# Substitutions in an antibody against a GYD domain-containing protein

The target is a GYD domain-containing protein from Alphaproteobacteria.

Target sequence: MIVRFRYGSTNLNRLFELEDNIEAAIKAAHAGEFDGDEIATDGSDGFLYMFGPSADRLFEVVIPVLKTVDFMRGAEVTRKYGPMGKEVQETTTVLPDK

Starting antibody Fv, with heavy and light chains each numbered sequentially: VH: QVQLQQSGGGSVKPGGSLKLSCSASGFTISDYVMSWVRQTPEKRLEWVASMDLQGDENYPDTVKGRFTISRDTVKNIVYLQMSSLRSEDTAMYYCVRLEGYVMYWGQGTTVTVSS VL: DVLLTQTPLSLPVSLGEQASISCRSSQSVTRRKTNKYVEWYLQKPGQSPKLLIYKASNRESGVPDRFSGSGSGTDFTLKISRVEAEDLGIYYCFQTLQVPRTFGGGTKLEIK

The two are predicted to dock like this:
Amino acid sequence: MIVRFRYGSTNLNRLFELEDNIEAAIKAAHAGEFDGDEIATDGSDGFLYMFGPSADRLFEVVIPVLKTVDFMRGAEVTRKYGPMGKEVQETTTVLPDK
Amino acid sequence: QVQLQQSGGGSVKPGGSLKLSCSASGFTISDYVMSWVRQTPEKRLEWVASMDLQGDENYPDTVKGRFTISRDTVKNIVYLQMSSLRSEDTAMYYCVRLEGYVMYWGQGTTVTVSS
Amino acid sequence: DVLLTQTPLSLPVSLGEQASISCRSSQSVTRRKTNKYVEWYLQKPGQSPKLLIYKASNRESGVPDRFSGSGSGTDFTLKISRVEAEDLGIYYCFQTLQVPRTFGGGTKLEIK
């Protein structure tokens, strides 16, 4: 599962707190692994990477955590049903702006 | 084209004040992280002020409380207000726009603090 | 604040030689073993600094493959496999893990 978002800050502390909360939620649910971030130097475009046996289960576990912060409003959450780096079935959900 | 035109530098005595200006063209300053970076005579680079998209400011401890970044979104100008200046603040001051991993630098403005 | 210490401060080389520049941080700039918040910049004479390497090892678009970055934790290295005249200038490492963002002290690459 891949989360694409706009962060808008060079201070990554809020991003890192969110990542730690996502990782804890995934581990507690035994839903997979959190695989880290890709964030531009200007803190604009960011990606969160995670994987597990069920993309839908990751989605159920992770979406409530994403909704705890304002910078995930409008984020694109892509569930990939297969191996990372290959062409697979996917669905994208856009988080609410409000 | 992205252009950053700087002004407002000069010589001042310790304890003095200066306000640097950075006039931007080719983009809207509120859409980007805008920063001030200084290069000392020894060629050290120091990040001295940054303003992110939400308008949040950050400063290193060396200038915190003495330097303030601000912007005028109507005139498309970024400012650095410097007060309580010290000889250690002597440097070339650059206005910098961040876009992704890329920095766009102004031409630089010299600030000299000496008695 | 994260202190970055670069060595050497001055690096004289002959054209075609390999150059190696070290950057050490006062604390780890790596998360989850693989997320590395280090960049390398080159400031050519009379120019502003330009990005060479991001995330410790990724070359920016248009940067020749003779440039390579490596490292983890607190120790990072930039290598130039065959130095060319256009590579002369001052090299800086830069950390993006925390604010204030900080540069290394610089390494001047110059011809013998």
């Amino acid at each position: 599962m891949i989360v694409r978002f706009r962060y808008g800050s060079t201070n990554l502390n809020r991003l890192f707190e969110l990542e730690d909360n996502i990782e804890a939620a995934i581990k507690a649910a035994h839903a997979g692994e959190f695989d880290g971030d890709e964030i531009a130097t200007d803190g604009s475009d960011g990606f969160l990477y995670m994987f597990g046996p069920s993309a839908d289960r990751l989605f159920e576990v992770v979406i409530p955590v994403l909704k705890t912060v304002d910078f995930m409003r409008g984020a694109e959450v892509t569930r990939k049903y297969g191996p990372m780096g290959k062409e697979v079935q996917e669905t994208t959900t856009v988080l609410p702006d409000k | 084209q992205v252009q950053l035109q700087q002004s407002g530098g000069g010589s001042v005595k310790p304890g003095g004040s200066l306000k640097l200006s950075c006039s931007a063209s080719g983009f809207t300053i509120s859409d980007y992280v805008m920063s001030w970076v200084r290069q000392t005579p020894e060629k050290r680079l120091e990040w001295v002020a940054s303003m992110d998209l939400q308008g949040d400011e950050n400063y290193p401890d060396t200038v915190k409380g003495r330097f303030t970044i601000s912007r005028d979104t109507v005139k498309n100008i970024v400012y650095l207000q410097m007060s309580s200046l010290r000889s250690e603040d002597t440097a070339m001051y650059y206005c910098v726009r961040l876009e992704g991993y890329v920095m766009y630098w102004g031409q630089g403005t010299t600030v000299t603090v000496s008695s | 604040d994260v202190l970055l210490t670069q060595t050497p401060l001055s690096l004289p080389v002959s054209l075609g030689e390999q150059a190696s520049i070290s950057c050490r941080s006062s604390q780890s700039v790596t998360r989850r073993k693989t997320n590395k918040y280090v960049e390398w910049y080159l400031q050519k004479p009379g120019q502003s600094p330009k990005l060479l390497i991001y995330k410790a090892s990724n070359r920016e678009s248009g940067v020749p493959d003779r440039f390579s970055g490596s490292g983890s934790g607190t120790d990072f290295t930039l290598k130039i496999s065959r130095v060319e005249a256009e590579d002369l200038g001052i090299y800086y490492c830069f950390q993006t893990l925390q604010v204030p963002r900080t540069f290394g002290g610089g390494t001047k690459l110059e011809i013998k």

Nothing here is measured; every structure and outcome is a computed prediction.

## Heavy Leu98Thr and light Leu97Trp

Problem: What is the binding outcome of heavy Leu98Thr (CDR-H3) with light Leu97Trp (CDR-L3)?

Solution: A predicted reduction, so the starting design remains our template. Both positions keep their packing, and heavy Thr98 adds hydrogen bonds. However, heavy Asp52 loses its hydrogen bond to target Ser9, and heavy Gly100 its backbone pairing with target Asp42, possibly outweighing the gains.

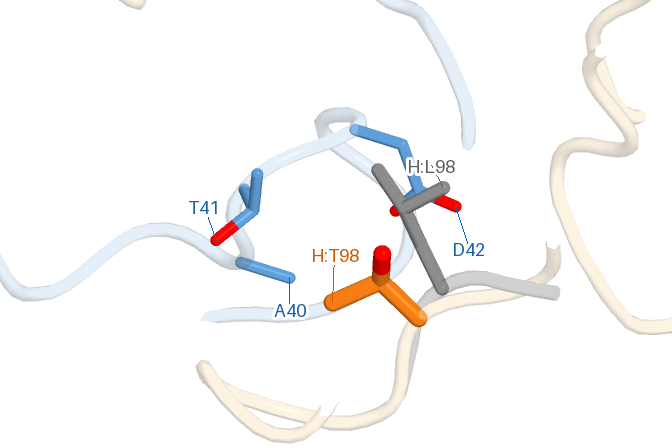
Heavy Leu98Thr (old side chain gray, new orange) beside target Ala40, Thr41 and Asp42 (blue), with the old binder overlaid on the new pose. Dashes in these pictures mark polar contacts in a single prediction; the text goes by what most predictions agree on, which may be fewer bonds.

## Light Tyr37Phe

Problem: Does light Tyr37Phe, in CDR-L1, outperform the template?

Solution: No, it is predicted to underperform. The ring still rests against target Leu12 and Phe16, but lacks the hydroxyl that bonded to target Asp37. A new bond from light Asn35 to that aspartate apparently cannot compensate.

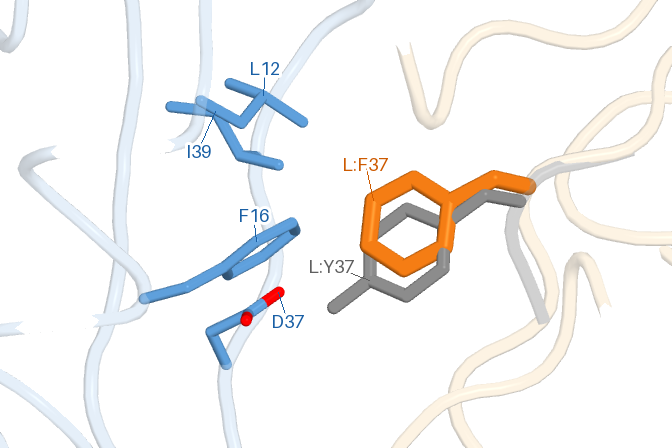
Light Tyr37Phe with target Leu12, Phe16, Asp37 and Ile39.

## Heavy Leu98Ile and light Tyr37Asp

Problem: We need a binder at least as good as the template. Does heavy Leu98Ile with light Tyr37Asp qualify?

Solution: No, the prediction falls far short. No reliable pose emerges. Replacing the ring with a negative charge near target Asp37 could be costly, but neither substitution is isolated.

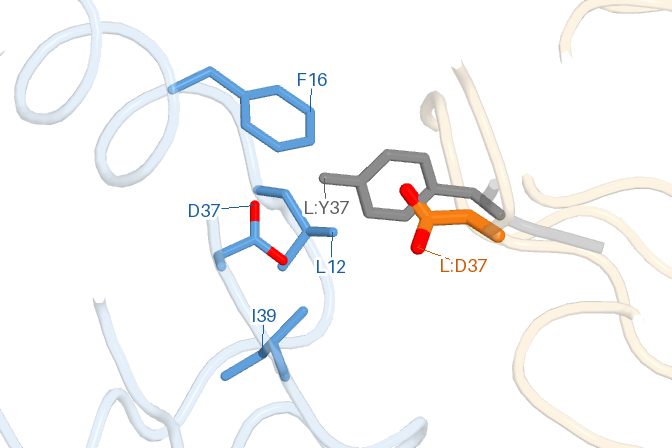
Light Tyr37Asp overlaid on the earlier pose, with target Leu12, Phe16 and Asp37.

## Light Arg31Tyr and Arg32Thr

Problem: Does a candidate with light Arg31Tyr and Arg32Thr, in CDR-L1, gain or lose affinity?

Solution: It loses a great deal of predicted affinity. Together, the arginines form salt bridges with Glu19, Asp20 and Glu23 on a target helix. Light Tyr31 still reaches target Phe16 and Asp20, while light Thr32 only grazes the surface. Losing both charges beside this acidic patch probably explains the drop.

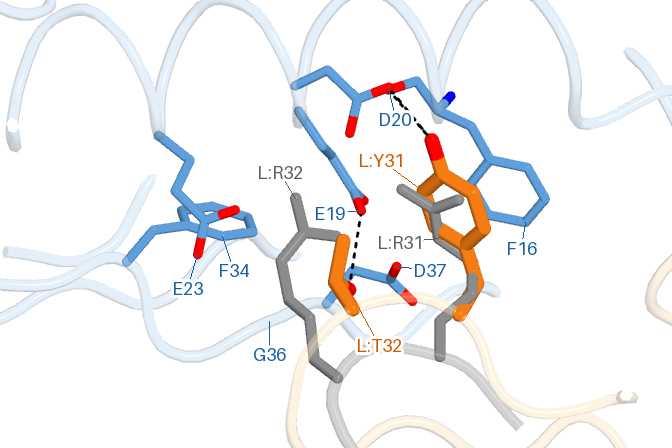
Light Arg31Tyr and Arg32Thr with target Phe16, Glu19, Asp20 and Glu23.

## Light Val99Thr

Problem: What does light Val99Thr, in CDR-L3, do to binding?

Solution: No meaningful shift is predicted. Packing against target Asn11 fades, and light Arg101 loses a hydrogen bond to the target Thr10 backbone, suggesting that neither contact is essential.

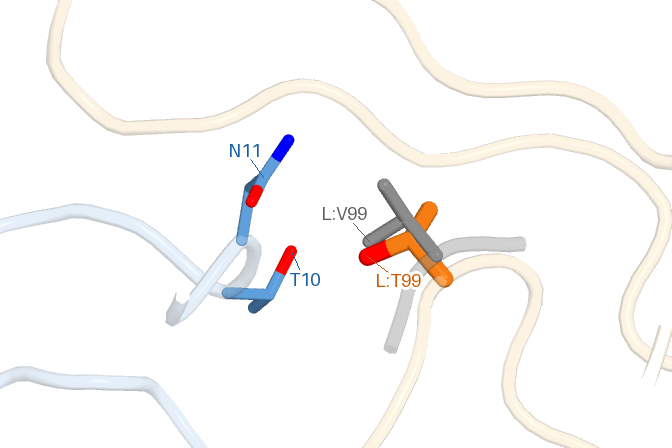
Light Val99Thr with target Thr10 and Asn11.

## Light Asn35Ser

Problem: Does light Asn35Ser, in CDR-L1, bind better than the template?

Solution: Yes, by prediction, and it becomes the template. Serine gives up packing against target Gly36 but keeps the hydrogen bond to the target Asp37 backbone. Light Thr34 gains one to the target Asp35 backbone. A smaller side chain may let the loop settle against this strand.

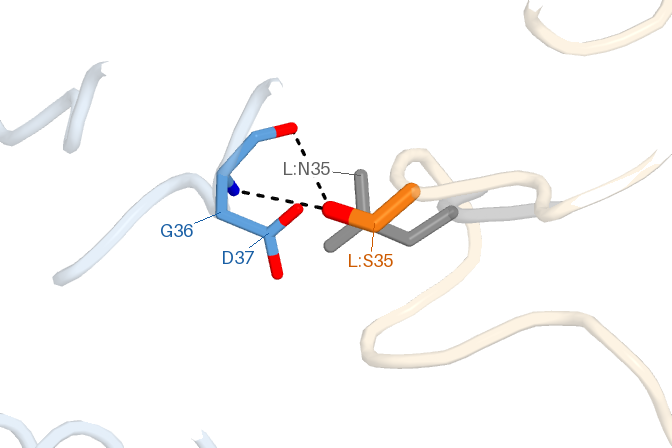
Light Asn35Ser with target Gly36 and Asp37.

## Heavy Tyr101Ile and light Tyr37Thr

Problem: Does heavy Tyr101Ile (CDR-H3) with light Tyr37Thr at least match the template?

Solution: No, it is predicted to be far worse, and cannot be placed with confidence. In the template, heavy Tyr101 touches target Ala40 and bonds to the target Ile39 backbone, while light Tyr37 spans helix and strand. Shorter, branched side chains probably lack that reach.

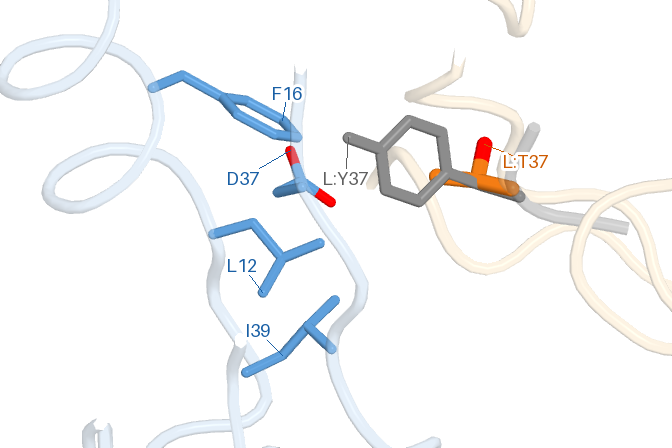
Light Tyr37Thr with target Leu12, Phe16, Asp37 and Ile39.

## Heavy Glu99Arg and Gly100Ala

Problem: Do heavy Glu99Arg and Gly100Ala, in CDR-H3, raise or lower affinity?

Solution: They lower predicted affinity sharply. Yet heavy position 99 still only brushes target Asp42, and heavy Ala100 keeps the backbone bonds to target Thr41 and Asp42. Minor light-chain packing losses hardly explain so large a drop.

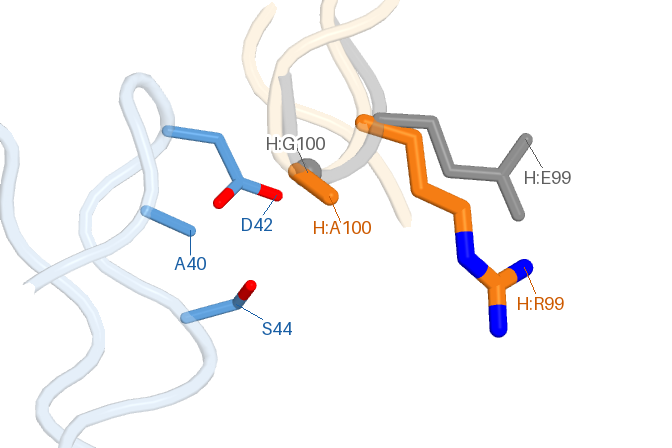
Heavy Glu99Arg and Gly100Ala with target Ala40, Asp42 and Ser44.

## Heavy Gln54Asn and light Arg32Lys

Problem: What is the outcome of heavy Gln54Asn (CDR-H2) with light Arg32Lys?

Solution: A predicted improvement, and both enter the template. Heavy position 54 remains peripheral. Light Lys32 releases target Glu19 but keeps salt bridges to target Asp20 and Glu23. Neighboring light Lys33 gains a salt bridge to target Glu33 and backbone pairing with target Asp35. The loop may fit better, though neither substitution earns sole credit.

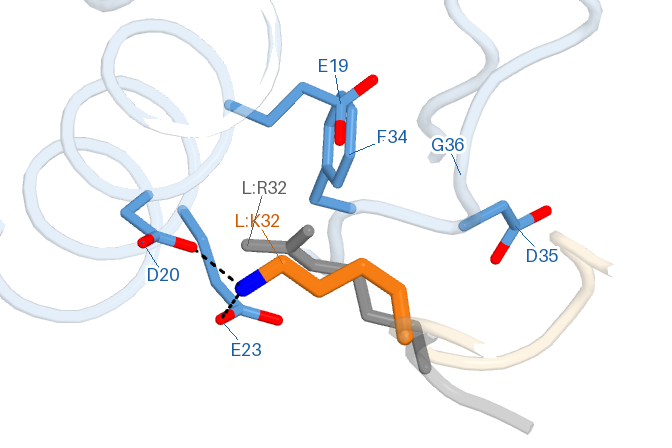
Light Arg32Lys with target Glu19, Asp20, Glu23 and Phe34.

## Light Lys33Arg and Arg101Trp

Problem: Does light Lys33Arg (CDR-L1) with light Arg101Trp (CDR-L3) outperform the template?

Solution: No, they are predicted to perform alike, so the template stays. The salt bridge from light position 33 moves from target Glu33 to Asp35. Light Trp101 lies against target Thr10 and Thr41 without arginine's hydrogen bonds to their backbone. These exchanges may roughly balance.

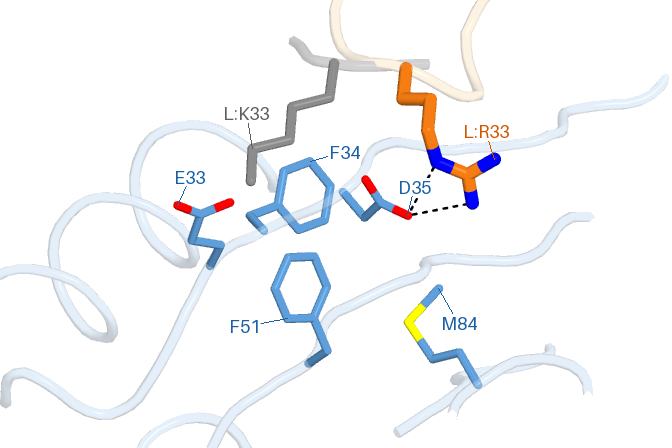
Light Lys33Arg with target Glu33, Phe34 and Asp35.

## Heavy Asn54Thr and light Arg31Tyr

Problem: With the template as our bar, does heavy Asn54Thr with light Arg31Tyr clear it?

Solution: No, predicted binding falls far short. Heavy position 54 still makes little contact. Light Tyr31 hydrogen-bonds to target Asp20, but the salt bridges from this position to target Glu19 and Asp20 vanish, and its neighbors lose contacts. Both candidates carrying this tyrosine fare badly, suggesting that charge matters here, although each has a second substitution.

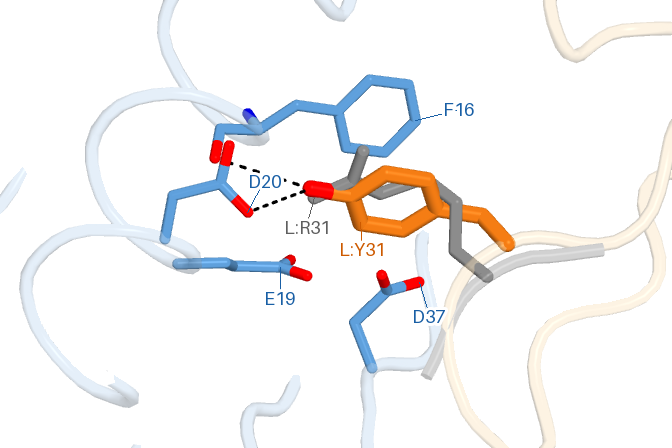
Light Arg31Tyr with target Phe16, Glu19 and Asp20.

## Light Asn58Thr and Val99Leu

Problem: Does light Asn58Thr (CDR-L2) with light Val99Leu gain or lose affinity?

Solution: It gains predicted affinity, and both substitutions join the template. Light position 58 has no stable target contact before or after, and light Leu99 still meets target Asn11. New packing of light Tyr37 against target Ile39 and light Arg101 against target Thr41 may help, but the cause is unclear.

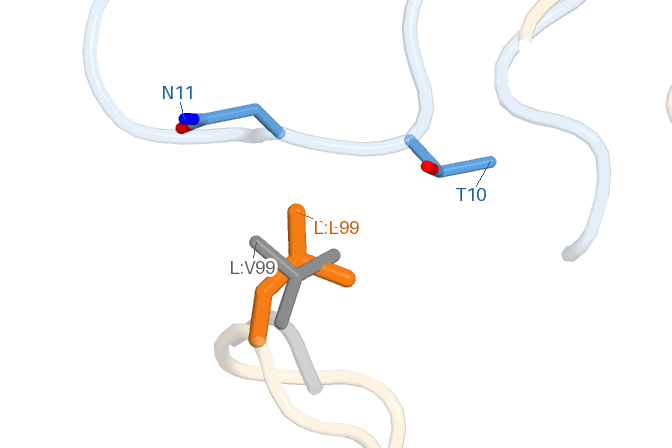
Light Val99Leu with target Thr10 and Asn11.

## Heavy Leu98Ile and light Arg101Trp

Problem: How does binding respond to heavy Leu98Ile with light Arg101Trp?

Solution: The prediction hardly moves, and the template stays. Heavy Ile98 preserves packing against target Thr41 and Asp42, and light Trp101 against target Thr10 and Thr41. Isoleucine's tolerance here suggests that light Tyr37Asp was the costlier half of their earlier pairing.

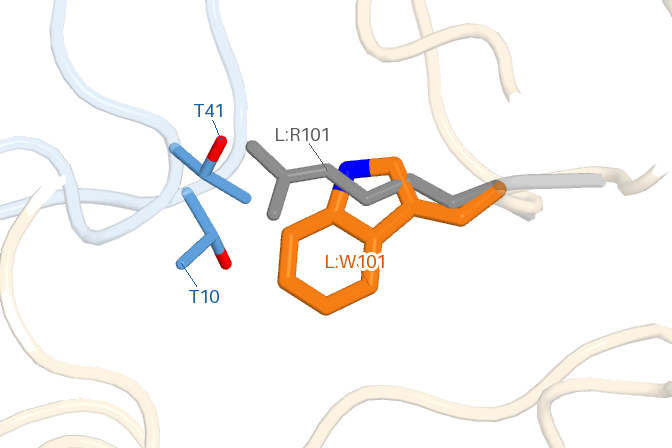
Light Arg101Trp with target Thr10 and Thr41.

## Light Ser35Thr

Problem: Does light Ser35Thr beat the template?

Solution: No, it is predicted to underperform. The hydrogen bond to the target Asp37 backbone survives, but light Lys33 and Thr34 both lose backbone pairing with target Asp35. The added methyl may push the loop off the strand, consistent with serine also beating the larger asparagine.

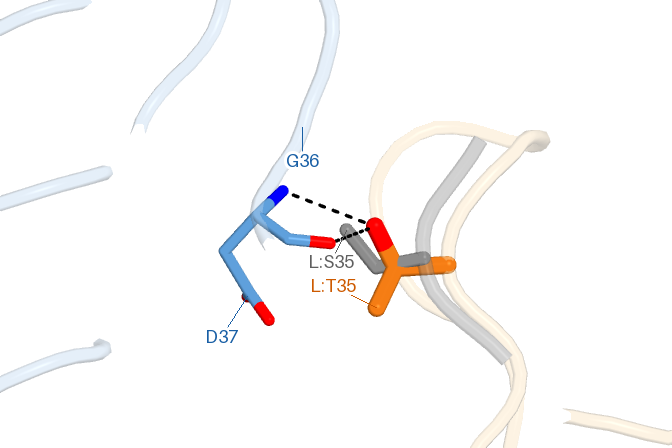
Light Ser35Thr with target Gly36 and Asp37.

## Heavy Val33Arg and light Phe94Pro

Problem: Is a candidate with heavy Val33Arg (CDR-H1) and light Phe94Pro (CDR-L3) at least as good as the template?

Solution: No, the prediction is far worse, with no trustworthy pose. Heavy Val33 nestles against target Thr10 and Asp42, where arginine may not fit. Light Phe94 scarcely reaches target Thr41, but proline could distort its loop.

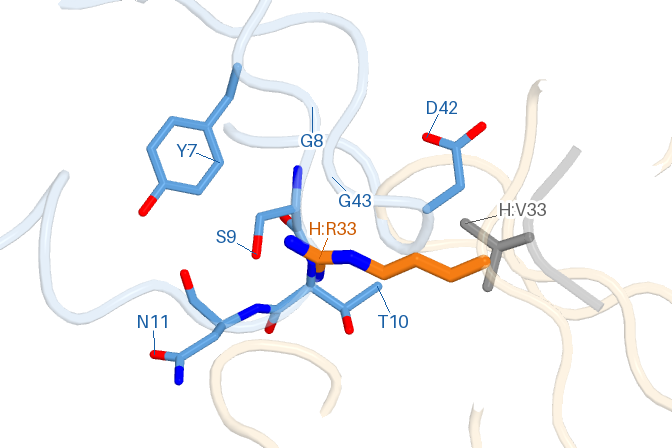
Heavy Val33Arg overlaid on the earlier pose, with target Ser9, Thr10 and Asp42.

## Light Tyr37Phe on the updated template

Problem: Does light Tyr37Phe gain or lose affinity in this setting?

Solution: It again loses predicted affinity. The ring keeps target Leu12 and Phe16, but loses the hydrogen bond to target Asp37 and packing against that residue and target Ile39. Two isolated comparisons now support the hydroxyl's value.

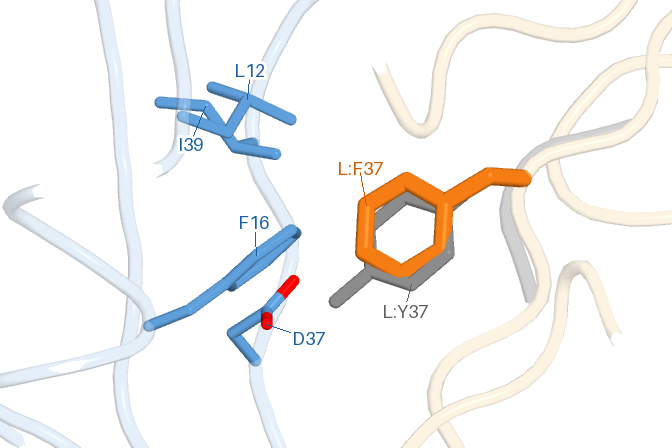
Light Tyr37Phe with target Leu12, Phe16, Asp37 and Ile39.

## What this target wants

The best design carries heavy Gln54Asn and light Arg32Lys, Asn35Ser, Asn58Thr and Val99Leu. It is predicted to bind far better than the start, with a confidently modelled interface.

Final sequence: VH: QVQLQQSGGGSVKPGGSLKLSCSASGFTISDYVMSWVRQTPEKRLEWVASMDLNGDENYPDTVKGRFTISRDTVKNIVYLQMSSLRSEDTAMYYCVRLEGYVMYWGQGTTVTVSS VL: DVLLTQTPLSLPVSLGEQASISCRSSQSVTRKKTSKYVEWYLQKPGQSPKLLIYKASTRESGVPDRFSGSGSGTDFTLKISRVEAEDLGIYYCFQTLQLPRTFGGGTKLEIK

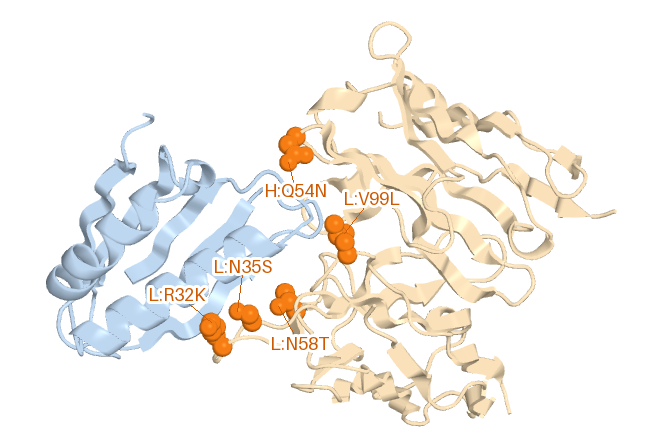
The final complex, with the target pale blue, the binder pale orange and the substituted side chains as orange spheres.

The predictions favor positive charge against the target's acidic helix, supplied by light Arg31 and Lys32. Along the target strand, they favor a small serine at light 35, backbone pairing from light 33 and 34, and a tyrosine at light 37 offering both ring and hydroxyl.

Around target Ala40 to Asp42, the favored design keeps compact heavy Val33, aliphatic heavy Leu98, heavy Gly100 and aromatic heavy Tyr101, though the evidence comes only from paired substitutions. Light positions 99 and 101 appear more forgiving.

The predictions argue against neutralizing light 31 and 32, enlarging light 35, replacing light Tyr37, or combining arginine and alanine at heavy 99 and 100.